# Substitutions in a minibinder against FliK

The target is the flagellar hook-length control protein FliK from Bacillaceae, possibly just one domain of it.

Target sequence: MSCCPEPQIVTVTTCNTFNTDQAAGDTPPGPVLIFSQATGSPSGYVTLTNFNASGDDANVSTDSTGLNIIATANPDNSVTVYVESLQELYVFSSTTGIQVLGQVTVQAIQTSRP

Starting binder: NNYVELVPPDYKGDTLDTLVRFYEQKKYPEYELKEEELLRIPLVKGSKKSFSKSFKNGQTTEVEVTVN

Predicted starting complex, target first:
């Protein structure tokens, strides 16, 4: 008999650019939605890359108000963090009115049993 | 600004279906679904498929699905 069927491991990688001058606490819209998971909450790696042209630090949060910050990067810098439960990701500037531009890369690891 | 929405992969026997939705922001809080792409690949170790979307505002989104 086949002892153990090989599990199916799927990696979905997204890379989304951003450009915003809004910060936490701004209304509306404040932090900008750049990633969503329709259902489930896979684990994965999130890389925030803040381009040199940005005027301030960029931040990534898991909530729409910018309270649960998981990553912060200076201009011309990248930060990678492991997230156990990916659902939504928001990006925002540390200072209202100061433009930040860059990209957020998400490597979602989705394990499914056939 | 624009965002991507992932739907968990759906297994269809010998293939894997991954649905990706691309949204473009119109006017807060409104987003418009611009494109929905189904990435269908063989459920075989090493299979991969990618898709990219460029928006009028210069933003880009890339997606890659890989079976390990």
């Amino acid at each position: 008999m086949s002892c153990c069927p090989e599990p199916q491991i799927v990696t979905v990688t997204t890379c989304n650019t951003f450009n915003t001058d809004q910060a936490a606490g701004d209304t509306p819209p404040g932090p900008v939605l750049i990633f969503s998971q329709a259902t489930g909450s896979p684990s994965g790696y999130v890389t925030l890359t803040n381009f040199n042209a940005s005027g301030d630090d960029a931040n990534v949060s898991t909530d729409s108000t910018g309270l649960n910050i998981i990553a912060t990067a200076n201009p011309d810098n990248s930060v990678t963090v492991y997230v156990e439960s990916l659902q939504e990701l928001y990006v925002f500037s540390s200072t209202t009115g100061i433009q930040v531009l860059g990209q957020v890369t998400v490597q979602a690891i989705q394990t499914s049993r056939p | 600004n624009n965002y991507v929405e992932l739907v968990p992969p759906d297994y269809k026997g010998d293939t894997l279906d991954t649905l990706v939705r691309f949204y473009e922001q119109k006017k807060y809080p409104e987003y418009e679904l611009k494109e929905e792409e189904l990435l269908r690949i063989p459920l075989v170790k090493g299979s991969k498929k990618s898709f990219s979307k460029s928006f009028k505002n210069g933003q880009t989104t890339e997606v890659e699905v890989t079976v390990n």

All structures and binding changes here are computed, and none has been checked by measurement.

## P9→Q

The binder's loop residue P9 rests against target Q110. With P9→Q introduced, predicted affinity holds steady, so the starting binder remains the current lead. Glutamine finds no lasting partner, suggesting that the proline contact contributes little.

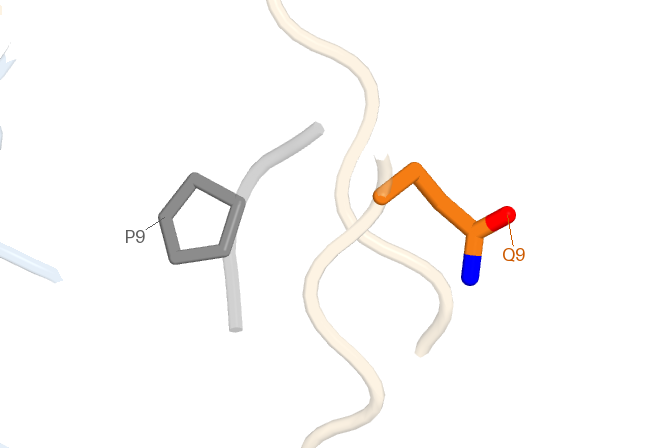
P9→Q, with the old binder overlaid on the new pose; close-ups show old side chains gray, new ones orange and target residues blue, though none is near enough here. Each close-up shows one of several predicted models, with close polar atoms joined by dashes; the text counts only contacts that most of the models share.

## Y31→G + L43→E + Q59→A + V63→Y

Binder Y31 grazes target L33, L43 contacts target Q8, Q59 hydrogen-bonds to the target's T17 backbone, and V63 sits against target T14. Together these changes decrease predicted affinity and are dropped.

Y63 reaches target V12 as well as T14, and E43 still meets Q8, but G31 loses contact and A59 loses the hydrogen bond. Those losses may outweigh the gain, though no substitution is isolated.

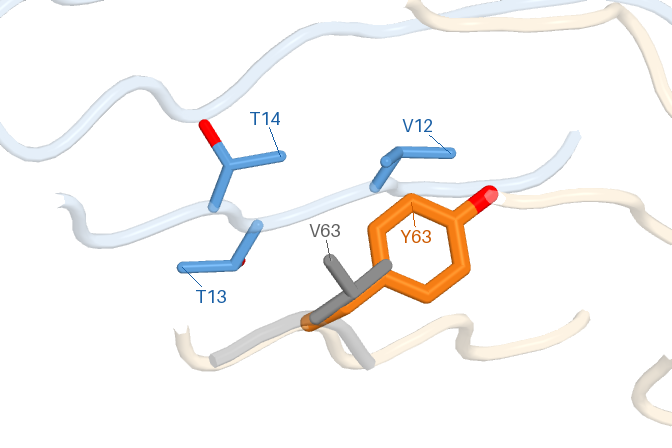
V63→Y beside target V12, T13 and T14.

## Y11→W + L43→K + K45→R + N68→A

Binder Y11 touches target S112, L43 touches target Q8, and K45 forms a salt bridge with target E6. N68 contacts target I9 and hydrogen-bonds to I9 and T11. With all four substitutions in place, predicted binding falls and the lead stays. The complex cannot be modelled reliably, so contacts offer no explanation.

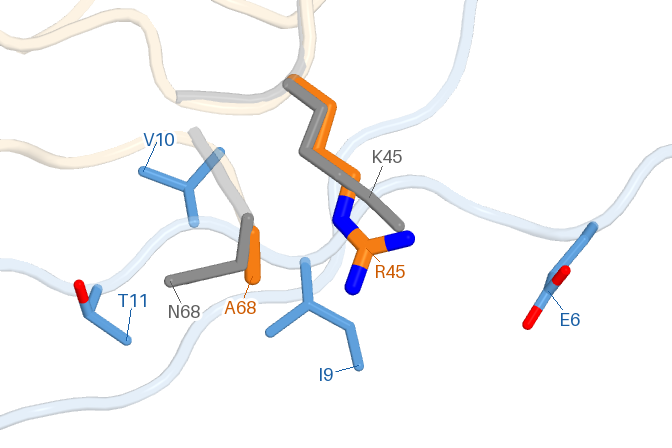
N68→A and K45→R with target E6, I9, V10 and T11.

## Y11→W

Here only Y11, the binder's contact with target S112, changes. My guess from the predictions is that Y11→W leaves binding unchanged, and it is not kept. The larger ring spreads over target T111, S112 and R113 without evident benefit. Tryptophan alone therefore seems unlikely to explain the previous design's decline.

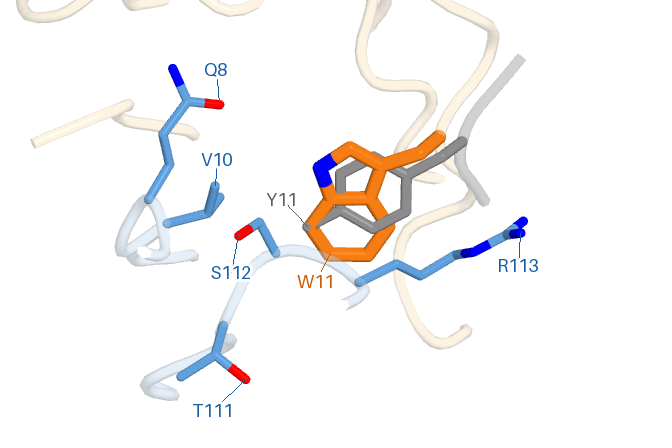
Y11→W with target Q8, V10, T111, S112 and R113.

## P9→L

The binder proline beside target Q110 now becomes leucine. After P9→L, predicted affinity is about the same, and the lead stands. Like glutamine, leucine makes no persistent contact, so this position appears to tolerate both polar and greasy side chains.

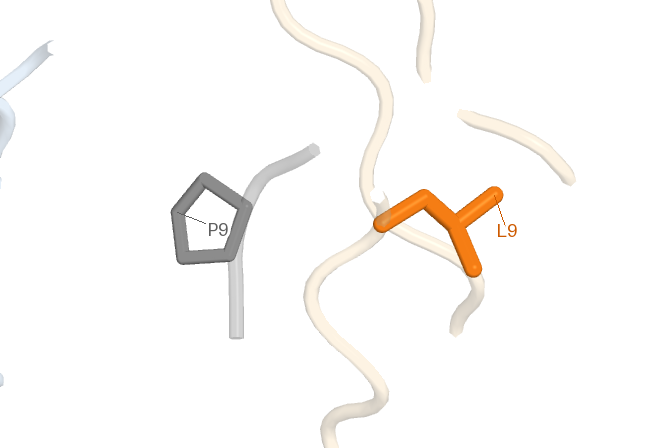
P9→L, with the old binder overlaid on the new pose and no target residue close enough to draw.

## V4→T

V4, in the binder's first strand, packs against target T14 while its backbone pairs with target I34 and S36. With V4→T introduced, predicted affinity drops sharply, and the design is discarded.

No dependable pose emerges. Threonine is shaped like valine but swaps a methyl for a hydroxyl, so I infer that this spot needs nonpolar packing. Burying a hydroxyl without a partner is costly.

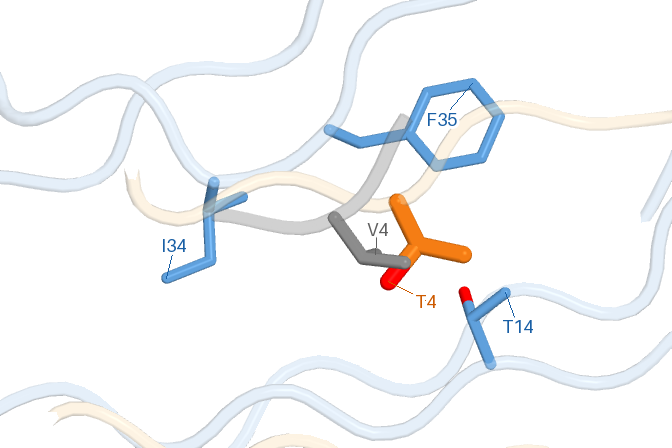
V4→T near target T14, I34 and F35.

## N68→S

The binder's last residue, N68, pairs with the backbone of target I9, packs against that residue and hydrogen-bonds to target T11. N68→S increases predicted affinity, making this the current lead.

Serine keeps the hydrogen bonds to I9 but gives up the packing and the T11 bond, while binder V67 gains contact with target Q8. A smaller polar residue may let the strand end settle more comfortably.

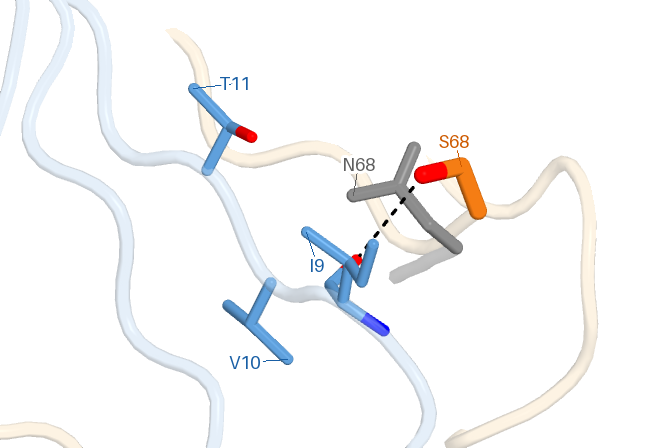
N68→S with target I9, V10 and T11.

## Y3→H + E5→Q + L6→F + V67→A

Binder Y3 lies against target L33, I34 and S36, and E5 against S36 and A38. L6 packs on target V12, T14 and F35, and V67 on Q8. With these substitutions in place, predicted binding falls steeply, so none is kept.

The pose is too uncertain to interpret. Phenylalanine might crowd the leucine's site, but any of the four could contribute.

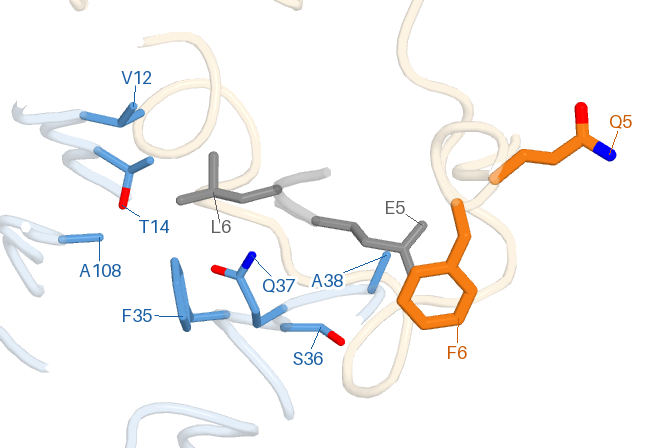
L6→F and E5→Q overlaid on the earlier design's pose, with target V12, T14, F35, S36, Q37, A38 and A108.

## N2→L + V4→A + L6→Q + Y11→M

The backbone of binder N2 hydrogen-bonds to target N16. V4 and L6 both touch target T14 and F35, with L6 also reaching V12, and Y11 meets target S112 and R113. I expect this combination to weaken binding, and the lead is unchanged.

L2 loses the N16 bond, while A4 loses its packing and its backbone pairing with target I34. Q6 hydrogen-bonds to T14, and M11 keeps tyrosine's partners. Reduced hydrophobic packing is a plausible cause, consistent with V4→T.

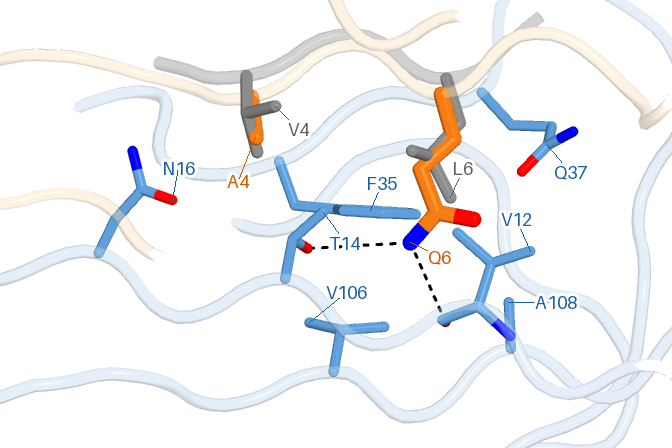
L6→Q and V4→A with target V12, T14, N16, F35, Q37, V106 and A108.

## V44→L

V44, in a binder loop, only brushes target Q8. After V44→L, predicted affinity is higher, and this becomes the current lead. Leucine's contact with Q8 is just as faint, although binder Y28 now meets target G30. The contacts do not clearly explain the gain.

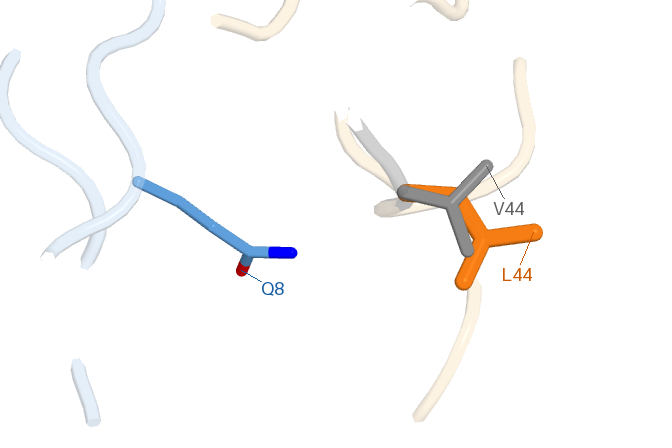
V44→L near target Q8.

## V65→A

V65, in the binder's last strand, packs against target V12. With V65→A introduced, predicted affinity plunges, so valine stays.

Alanine hardly reaches target T11 and V12, and binder Y11 loses its contacts with target T111 and R113. Removing two methyl groups probably leaves a hydrophobic gap, and alanine is also a poorer strand former.

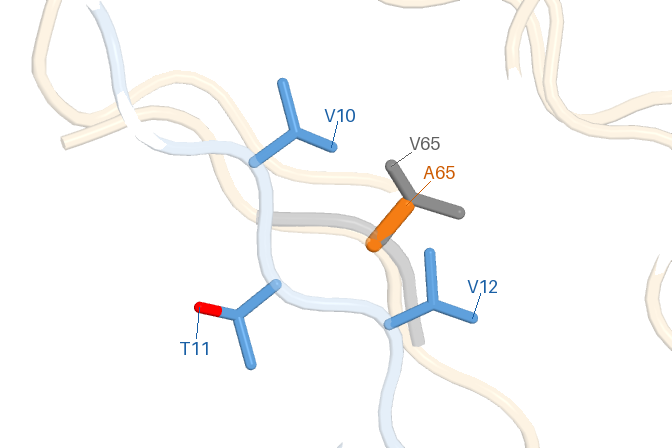
V65→A with target V10, T11 and V12.

## Y3→L + V7→H + P8→E + Y28→P

Binder Y3 covers target L33, I34 and S36, V7 skims Q37 and A38, and P8 touches T39. Binder Y28 rests on target P29 and G30 and hydrogen-bonds to the P31 backbone. Together the changes increase predicted affinity, and all four enter the current lead.

L3 now lies on target L33, I34 and F35, a hydrophobic run that should suit leucine. H7 packs against target A38, while binder P28 retains only the contact with target P29. E8 forms a salt bridge with target R113 and a backbone hydrogen bond to T39. These are plausible gains, but the credit belongs to the group.

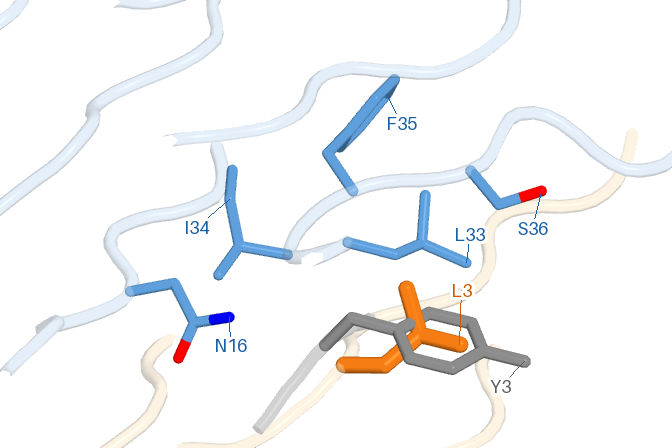
Y3→L with target N16, L33, I34, F35 and S36.

## L6→F + L16→E + P29→E + E62→Q

Binder L6 contacts target V12, T14 and F35, and L16 contacts V10. The binder's P29 grazes the target's own P29, and E62 pairs with the target's C15 backbone. With these substitutions in place, predicted binding falls heavily, and the design is set aside.

F6 keeps its backbone pairing but loses T14 and F35, and E16 scarcely touches V10. E29 meets target P28 and P29, while Q62 preserves its pairing. Both designs containing F6 fare much worse, which suggests a poor fit without isolating it.

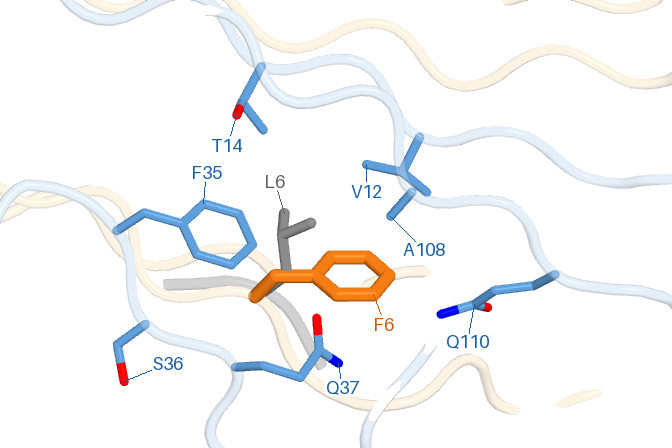
L6→F with target V12, T14, F35, S36, Q37, A108 and Q110.

## P29→G

Binder P29 makes only glancing contact with target P29. My guess from the predictions is that P29→G weakens binding, so proline stays. Glycine makes no stable contact. With so little contact to lose, the cost may come from loosening a loop that proline stiffens.

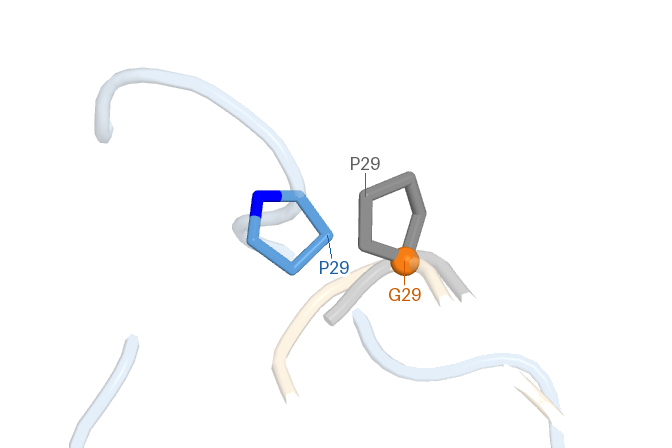
Binder P29→G beside target P29.

## F51→Y

F51, in the binder's fifth strand, has no consistent target contact. After F51→Y, predicted affinity is essentially the same, and the lead stands. Tyrosine also stays clear of the target, so its hydroxyl presumably has nothing to add.

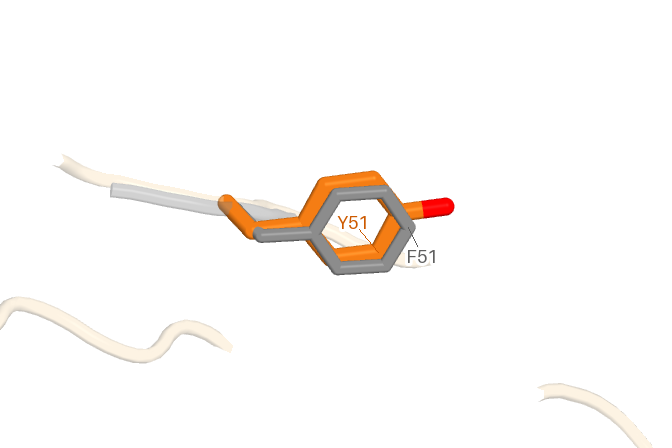
F51→Y, with no target residue close enough to draw.

## L3→A

Binder L3 packs against target L33, I34 and F35. With L3→A introduced, predicted affinity falls, and leucine is retained. Alanine still touches L33 and I34 but misses F35, suggesting that hydrophobic reach matters here.

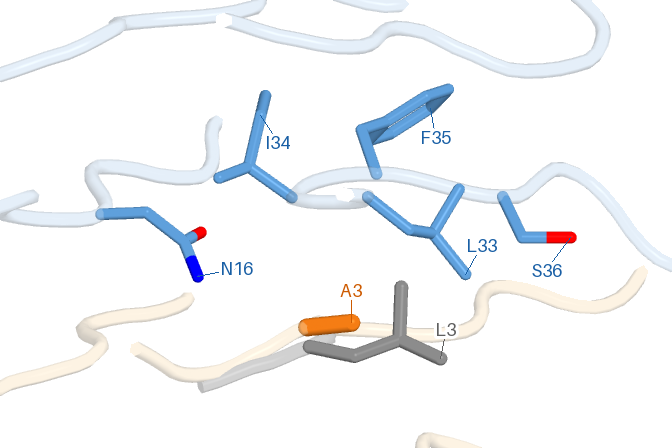
L3→A with target N16, L33, I34, F35 and S36.

## E64→K

Binder E64 pairs with target T13 through backbone hydrogen bonds. E64→K decreases predicted affinity and is not kept. The pairing survives, so contacts do not explain the loss. Reversing the charge might disturb electrostatics within the binder or across the interface.

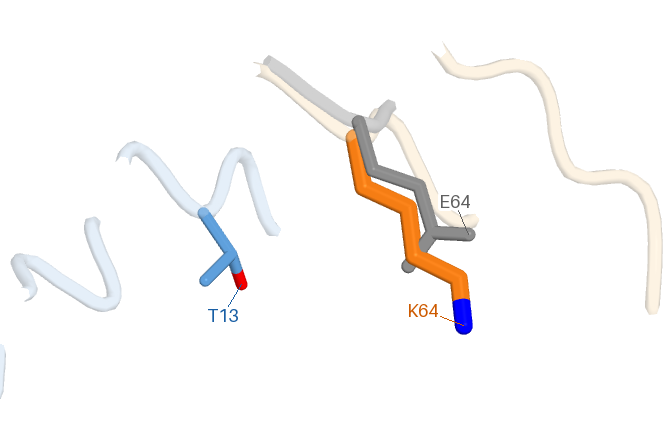
E64→K beside target T13.

## What the predictions favor against FliK

The best design carries Y3→L + V7→H + P8→E + Y28→P + V44→L + N68→S. It has a confidently modelled interface and is predicted to bind far better than the start.

Final binder: NNLVELHEPDYKGDTLDTLVRFYEQKKPPEYELKEEELLRIPLLKGSKKSFSKSFKNGQTTEVEVTVS

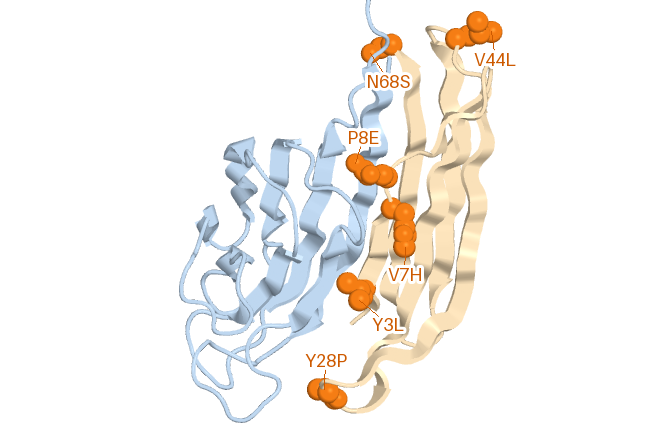
The final complex, with the target pale blue, the binder pale orange and the changed side chains as orange spheres.

The predictions favor a binder that pairs with two target strands. Binder V4 and L6 hydrogen-bond along target I34 to A38, while binder T60 to S68 run along target T17 to I9.

The side chains that appear to carry the interface are aliphatic. The clearest cases are binder V4 against target T14 and F35, V65 against target V12, and L3 against target L33 to F35. Leucine also looks preferable at binder position 6, though that evidence comes only from combined substitutions.

Toward the edges, the predictions favor a small serine at binder position 68, leucine at 44 and proline at 29. Glutamate at 8, facing target R113, belongs to a favorable group but is untested alone. Positions 9, 11 and 51 tolerate the single substitutions tried.

Avoid a hydroxyl at binder position 4, shortening 3 or 65 to alanine, glycine at 29 and lysine at 64, and be wary of phenylalanine at 6.